Biochemist: The target is Immunity protein 8 from Bacillales.

Target sequence: MIKILSLIRDYEDWGEGEDDFVVQYELQIGLENSADYSNFSFDVISPKRLERSICDKDIEIGYGLMIMTDFNTKLVEHTVERLVRMSFGKDYDETVCQLSRYFRRRMDRDD

Starting binder: NPNIITLTITYTLSSGNTRTVTRTIDLSRLRRQPGPRQRYQVIYYVSPGDDDDGDDDDNVDVVITIDLDIDLITGEITITVTVEER

Folding the sequences together gives this model.
Amino acid sequence: MIKILSLIRDYEDWGEGEDDFVVQYELQIGLENSADYSNFSFDVISPKRLERSICDKDIEIGYGLMIMTDFNTKLVEHTVERLVRMSFGKDYDETVCQLSRYFRRRMDRDD
Amino acid sequence: NPNIITLTITYTLSSGNTRTVTRTIDLSRLRRQPGPRQRYQVIYYVSPGDDDDGDDDDNVDVVITIDLDIDLITGEITITVTVEER
Repeated sequence: MIKILSLIRDYEDWGEGEDDFVVQYELQIGLENSADYSNFSFDVISPKRLERSICDKDIEIGYGLMIMTDFNTKLVEHTVERLVRMSFGKDYDETVCQLSRYFRRRMDRDD
Repeated sequence: NPNIITLTITYTLSSGNTRTVTRTIDLSRLRRQPGPRQRYQVIYYVSPGDDDDGDDDDNVDVVITIDLDIDLITGEITITVTVEER
């Protein structure tokens, strides 16, 4: 069984209004009956900021993005909890693979 | 290590039971934000049996929210801890 160990908001940048933001998160996941854990990251971005950020490249794939119009910390937490609960795996590699559909895998813990 | 904040958090559940957990925050892994004010939020998910010292008779999950506010001009660090039963 997988579980969330921590969720860290480690960066936020706001524009002139409350509708212009990008907030970066790190997610730490553990698997029950395992001492190992994995780190993931994702960004929560407003549509206004997203539009500005893709001006130069014309296309954004959207991997590791949560798009919301009004920043809401509790909604981010709830969404992460739901996505983690939807992931399946009886071993570490399968669980990481499932979670990697939504969150960007960071390097395995080494420090 | 001056970049490590170690927090020992003791809290009382609605049952009256007391739990203690210890967690660390590594400031060197947090991204520098624009300006002198650095604000971070760290949320820990604590399951029964994950605490350091508690003898947990209750089957209660806890979410611990730590708001960290660092003023780079003064060097002041403000830590606010909120505990919520799930």

All structures and changes in binding here are computed predictions, unconfirmed by measurement.

The first candidate carries R31G, S47R and R86A. What do the original residues touch, and how does it fare?

Structural biologist: Arg31 contacts target Asp10, Tyr11 and Gln24, Ser47 grazes target Lys3, and Arg86 forms salt bridges with target Glu77 and Glu81. The candidate ranks far lower than the starting binder, our reference. No reliable complex emerges, so the cost of removing those arginines is only an inference.

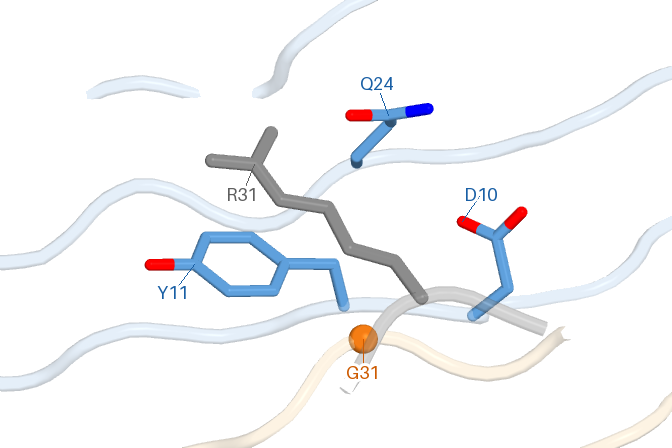
R31G beside target Asp10, Tyr11 and Gln24, with the old side chain gray, the new orange and target residues blue. These views use one predicted model apiece and draw its polar contacts as dashes; the text goes by what most predictions agree on, which may be fewer bonds.

Biochemist: What about R39N with Q41F?

Structural biologist: In the binder's third strand, Arg39 brushes target Glu12, and Gln41 hydrogen-bonds to target Arg9 through backbone and side chain. Predicted binding is weaker. Phe41 keeps the backbone bond and rests against target Arg9 and Thr73, but the missing side-chain bond may matter more.

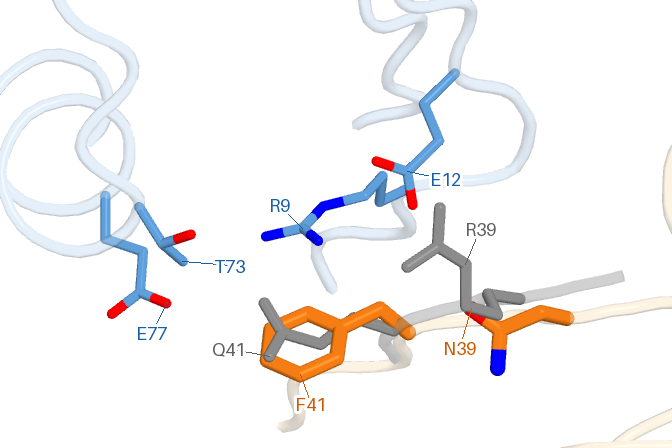
Q41F and R39N near target Arg9, Glu12 and Thr73.

Biochemist: And R29Y with L30V?

Structural biologist: Loop residue Arg29 pairs with target Asp111, while Leu30 skims target Ile8 and Asp10. This is a much poorer predicted binder, with no dependable structure to explain why.

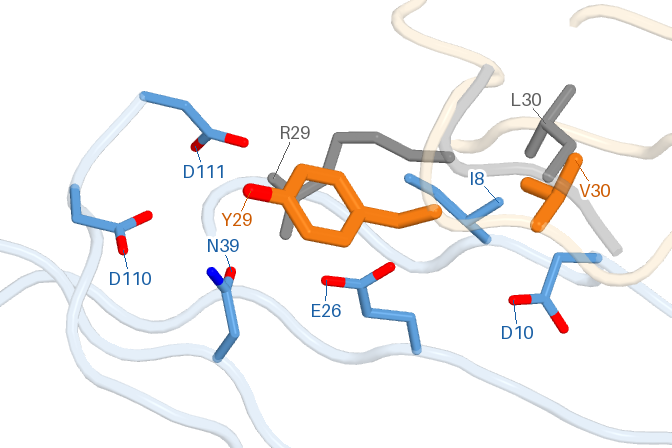
R29Y and L30V overlaid on the earlier pose, near target Ile8, Asp10 and Asp111.

Biochemist: How do I43T and Y45F do?

Structural biologist: Both sit in the third strand, Ile43 against target Leu7 and Glu77, Tyr45 against target Ile4, Leu5 and Glu81. The candidate ranks higher and becomes the reference. Thr43 keeps its backbone bond to target Leu7 and hydrogen-bonds to Glu77, while Phe45 contacts target Ile4, Leu7, Glu77 and Glu81. A hydroxyl plausibly suits the Glu77 carboxylate better than a hydrocarbon does, though neither mutation is tested alone.

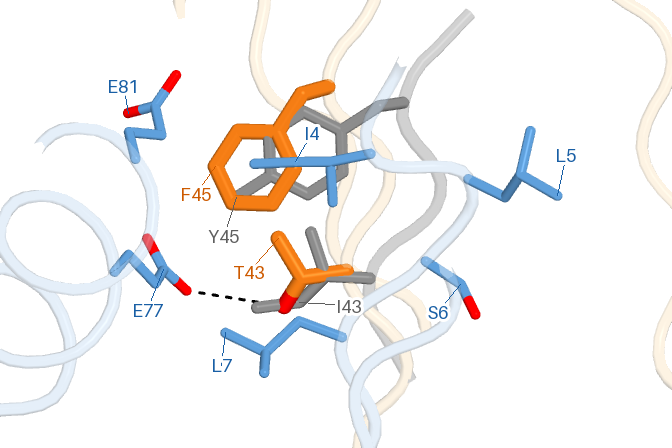
Y45F and I43T with target Ile4, Leu7, Glu77 and Glu81.

Biochemist: What happens with R29Y and Q33N?

Structural biologist: Arg29 now contacts target Tyr37 and Asp108, and Gln33 bonds to the backbone of target Asp10. The pair is predicted to impair binding. Asn33 retains that bond, and Tyr29 leans on target Arg109, perhaps too little to replace the salt bridge to Asp108.

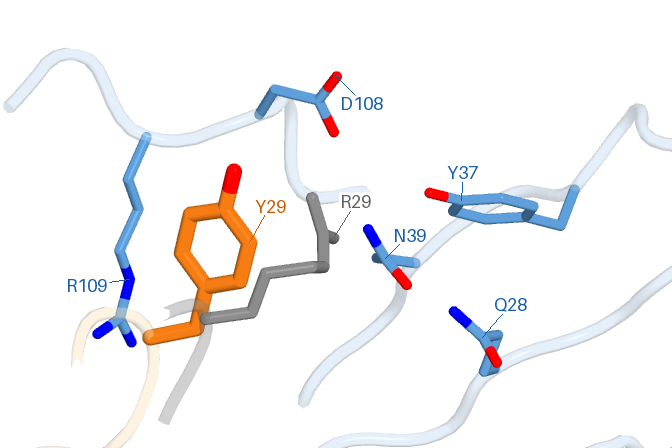
R29Y near target Tyr37, Asp108 and Arg109.

Biochemist: And S28W, R29Y and Y44W together?

Structural biologist: Ser28 grazes target Arg109, Arg29 has those same partners, and Tyr44 lies against target Ser6. This candidate is predicted to bind better and becomes the reference. Trp28 packs against target Arg109, and Trp44 adds a hydrogen bond to target Ser6. Tyr29 reaches target Tyr37, Asn39, Arg106 and Arg109, while binder Asp26 engages target Tyr37 and Arg109. Tyrosine's value at 29 seems to depend on its neighbors.

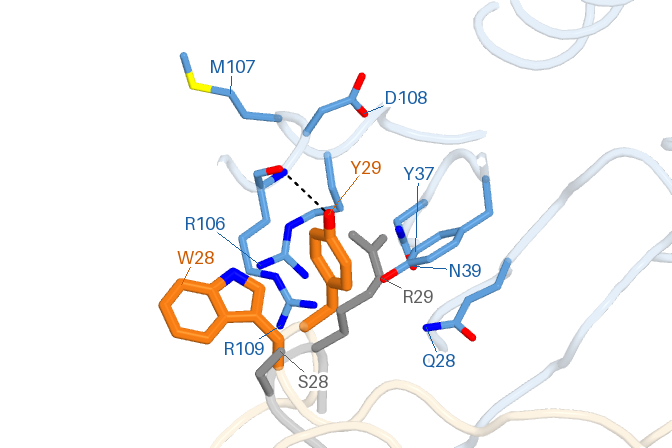
R29Y and S28W, with the old binder overlaid, near target Tyr37, Asn39, Arg106 and Arg109.

Biochemist: What do F45N and V63R do?

Structural biologist: Phe45 spans the target's strand and helix, and Val63 lightly touches target Lys74 and Glu77. Predicted binding is far weaker, with no reliable placement. Small, polar asparagine probably cannot replace the ring's packing, though Arg63 may contribute.

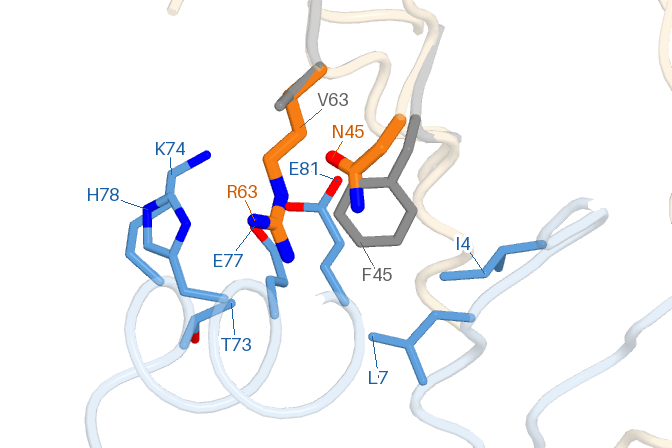
F45N and V63R overlaid on the earlier pose, near target Ile4, Leu7, Lys74 and Glu77.

Biochemist: How about L30E with Q41R?

Structural biologist: Leu30 nestles against target Ile8, Asp10 and Glu26, and Gln41 bonds to target Arg9. The candidate ranks much lower. Glu30 makes no lasting contact, Arg41 brings positive charge beside target Arg9, and binder Tyr29 loses contacts. Charge repulsion at both mutated sites is a likely cause.

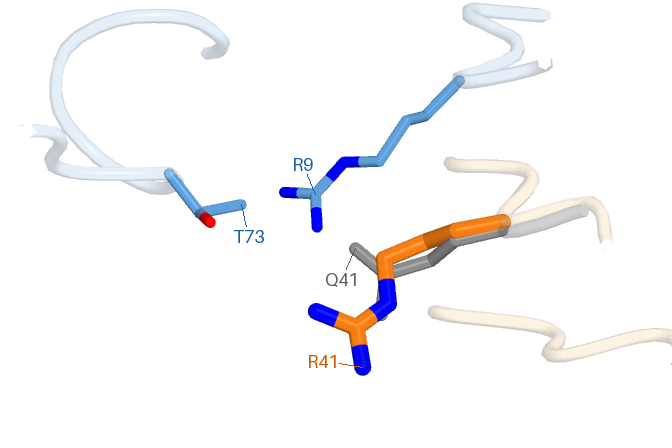
Q41R beside target Arg9 and Thr73.

Biochemist: And Y29H, Q33E and V42N?

Structural biologist: Tyr29 sits among target Tyr37, Asn39 and Arg106, Gln33 bonds to target Asp10, and Val42 touches target Ile8. These mutations are predicted to impair binding greatly. The complex is uncertain, but an acid near Asp10 and a polar group against Ile8 could both be unfavorable.

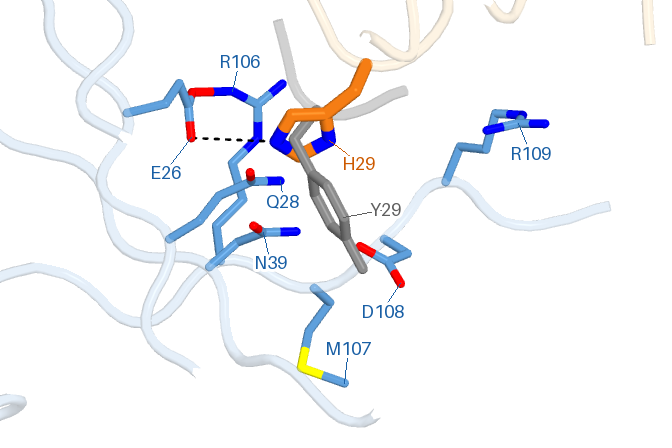
Y29H near target Asn39, Arg106 and Arg109.

Biochemist: What comes of F45Y with R86V?

Structural biologist: Phe45 covers target Ile4, Leu7, Glu77 and Glu81, and Arg86 pairs with that same Glu81. The candidate is predicted to bind far worse. Tyr45 contacts target Ile4, Leu5 and Ser6, while Val86 has no stable partner. Both positions let go of the target's helix, which may explain the drop.

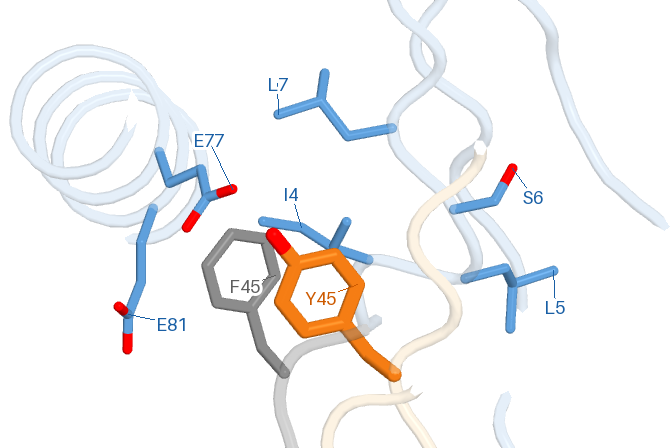
F45Y with target Ile4, Leu5, Ser6 and Glu81.

Biochemist: And N1P with Y29R?

Structural biologist: Asn1 has no persistent contact, whereas Tyr29 packs and hydrogen-bonds around target Arg106. This ranks lower. Arg29 forms a salt bridge with target Asp108, but the ring's contacts vanish and binder Asp26 releases target Tyr37 and Arg109. That wider network seems worth more than the ion pair.

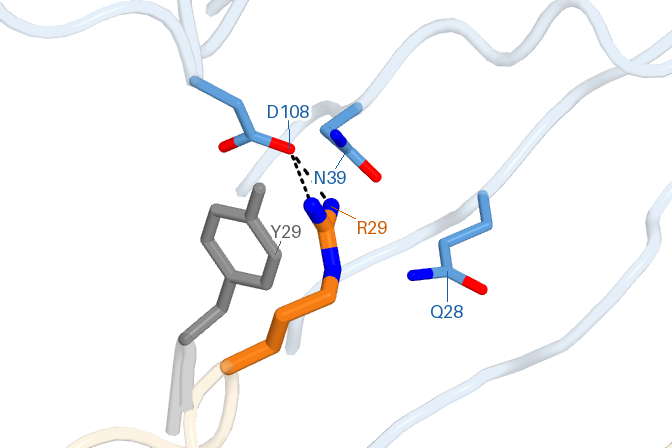
Y29R, with the old binder overlaid, near target Gln28, Asn39 and Asp108.

Biochemist: How do I4F and V42I fare?

Structural biologist: Ile4, in the binder's first strand, just reaches target Arg109, and Val42 meets target Ile8. Predicted binding is stronger, making this the reference. Phe4 packs against target Tyr37 and Arg109, and Ile42 stays on target Ile8. The larger nonpolar side chains probably fill space better, though their shares cannot be separated.

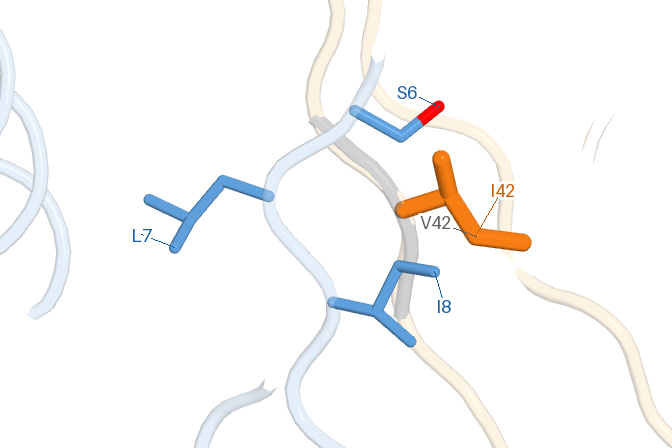
V42I beside target Ser6, Leu7 and Ile8.

Biochemist: What about L30F and D50N?

Structural biologist: Leu30 touches target Ile8, Asp10 and Glu26, and Asp50 lies near the like-charged target Glu32. This is a poorer predicted binder. Asn50 contacts target Glu32 without that repulsion, but Phe30 loses target Glu26, and binder Arg23 and Asp26 lose hydrogen bonds. The ring may fit this spot less well.

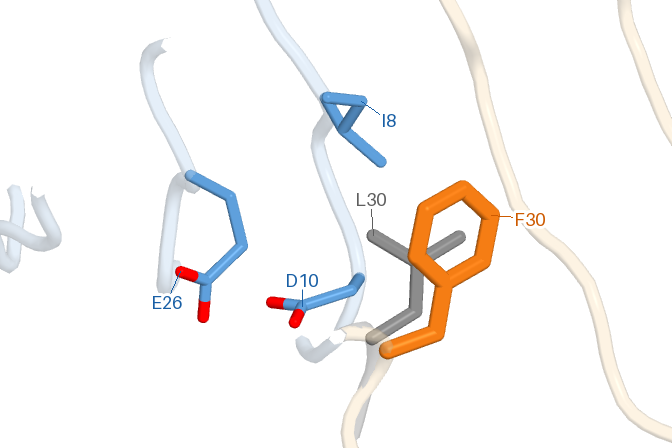
L30F with target Ile8, Asp10 and Glu26.

Biochemist: And R31I with Q33N?

Structural biologist: Arg31 engages target Asp10, Tyr11 and Gln24, and Gln33 bonds to the Asp10 backbone. The candidate ranks far lower. Asn33 preserves its bond, but Ile31 makes no sustained contact, which points to the loss of arginine's long, polar reach.

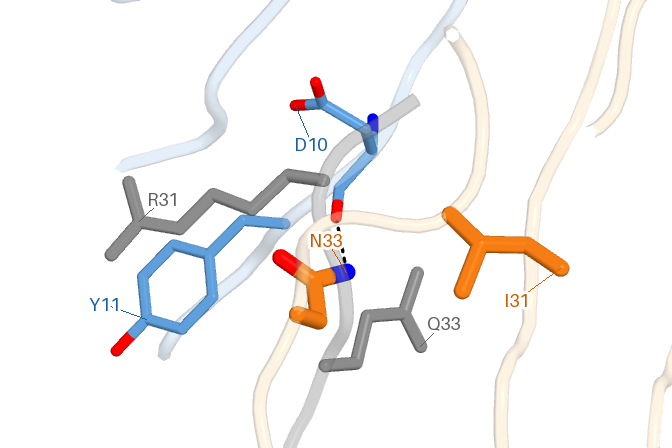
R31I and Q33N, with the old binder overlaid, near target Asp10 and Tyr11.

Biochemist: What do W28S, T43I and F45W give?

Structural biologist: Trp28 lies on target Arg109, Thr43 bonds to target Glu77, and Phe45 bridges strand and helix. Predicted binding is weaker. Trp45 keeps the packing and adds a hydrogen bond to target Glu81, but Ser28 hardly reaches Arg109 and Ile43 cannot bond to Glu77. Those losses may outweigh the addition.

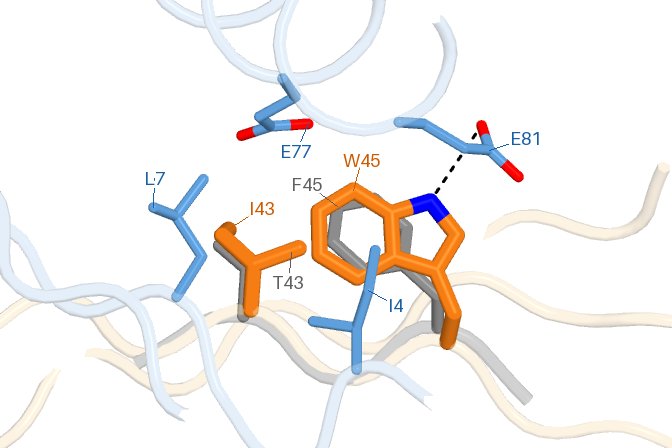
F45W and T43I with target Ile4, Leu7, Glu77 and Glu81.

Biochemist: And R39Q, F45N and E84L?

Structural biologist: Arg39 brushes target Arg9, Phe45 covers the patch around target Leu7, and Glu84 pairs with target Lys74. The candidate is predicted to bind much worse. No trustworthy complex results, though losing both the ring and the salt bridge is a plausible cause.

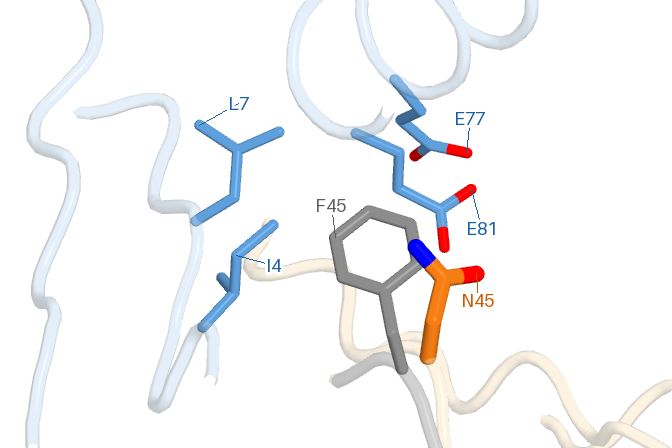
F45N overlaid on the earlier pose, near target Ile4, Leu7, Glu77 and Glu81.

Biochemist: Which design ranks highest overall?

Structural biologist: The one carrying I4F, S28W, R29Y, V42I, I43T, Y44W and Y45F. It is predicted to bind far better than the starting binder, with a confidently modelled interface.

Final binder: NPNFITLTITYTLSSGNTRTVTRTIDLWYLRRQPGPRQRYQITWFVSPGDDDDGDDDDNVDVVITIDLDIDLITGEITITVTVEER

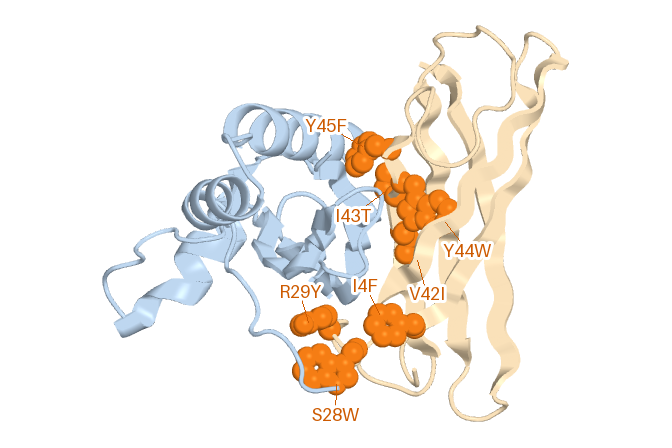
The final complex, with the target pale blue, the binder pale orange and side chains differing from the start as orange spheres.

Biochemist: So what does this target want from a binder?

Structural biologist: The predictions favor a strand whose backbone pairs with target Leu7 and Arg9. Along it, they favor hydrogen-bonding Gln41 and Thr43 for target Arg9 and Glu77, nonpolar Ile42 for target Ile8, Trp44 over target Ser6, and Phe45 between the target's strand and helix. Binder Glu84 and Arg86 complement that helix's Lys74 and Glu81.

Elsewhere, they favor aromatic rings at binder positions 4, 28 and 29, gathered around target Tyr37, Arg106 and Arg109, with Leu30 and Arg31 retained in the binder's loop. They disfavor an acid at binder position 30, a positive charge at 41, a small polar residue at 45, and removing Arg31 or Arg86. Because every candidate combines mutations, each single-position preference remains an inference.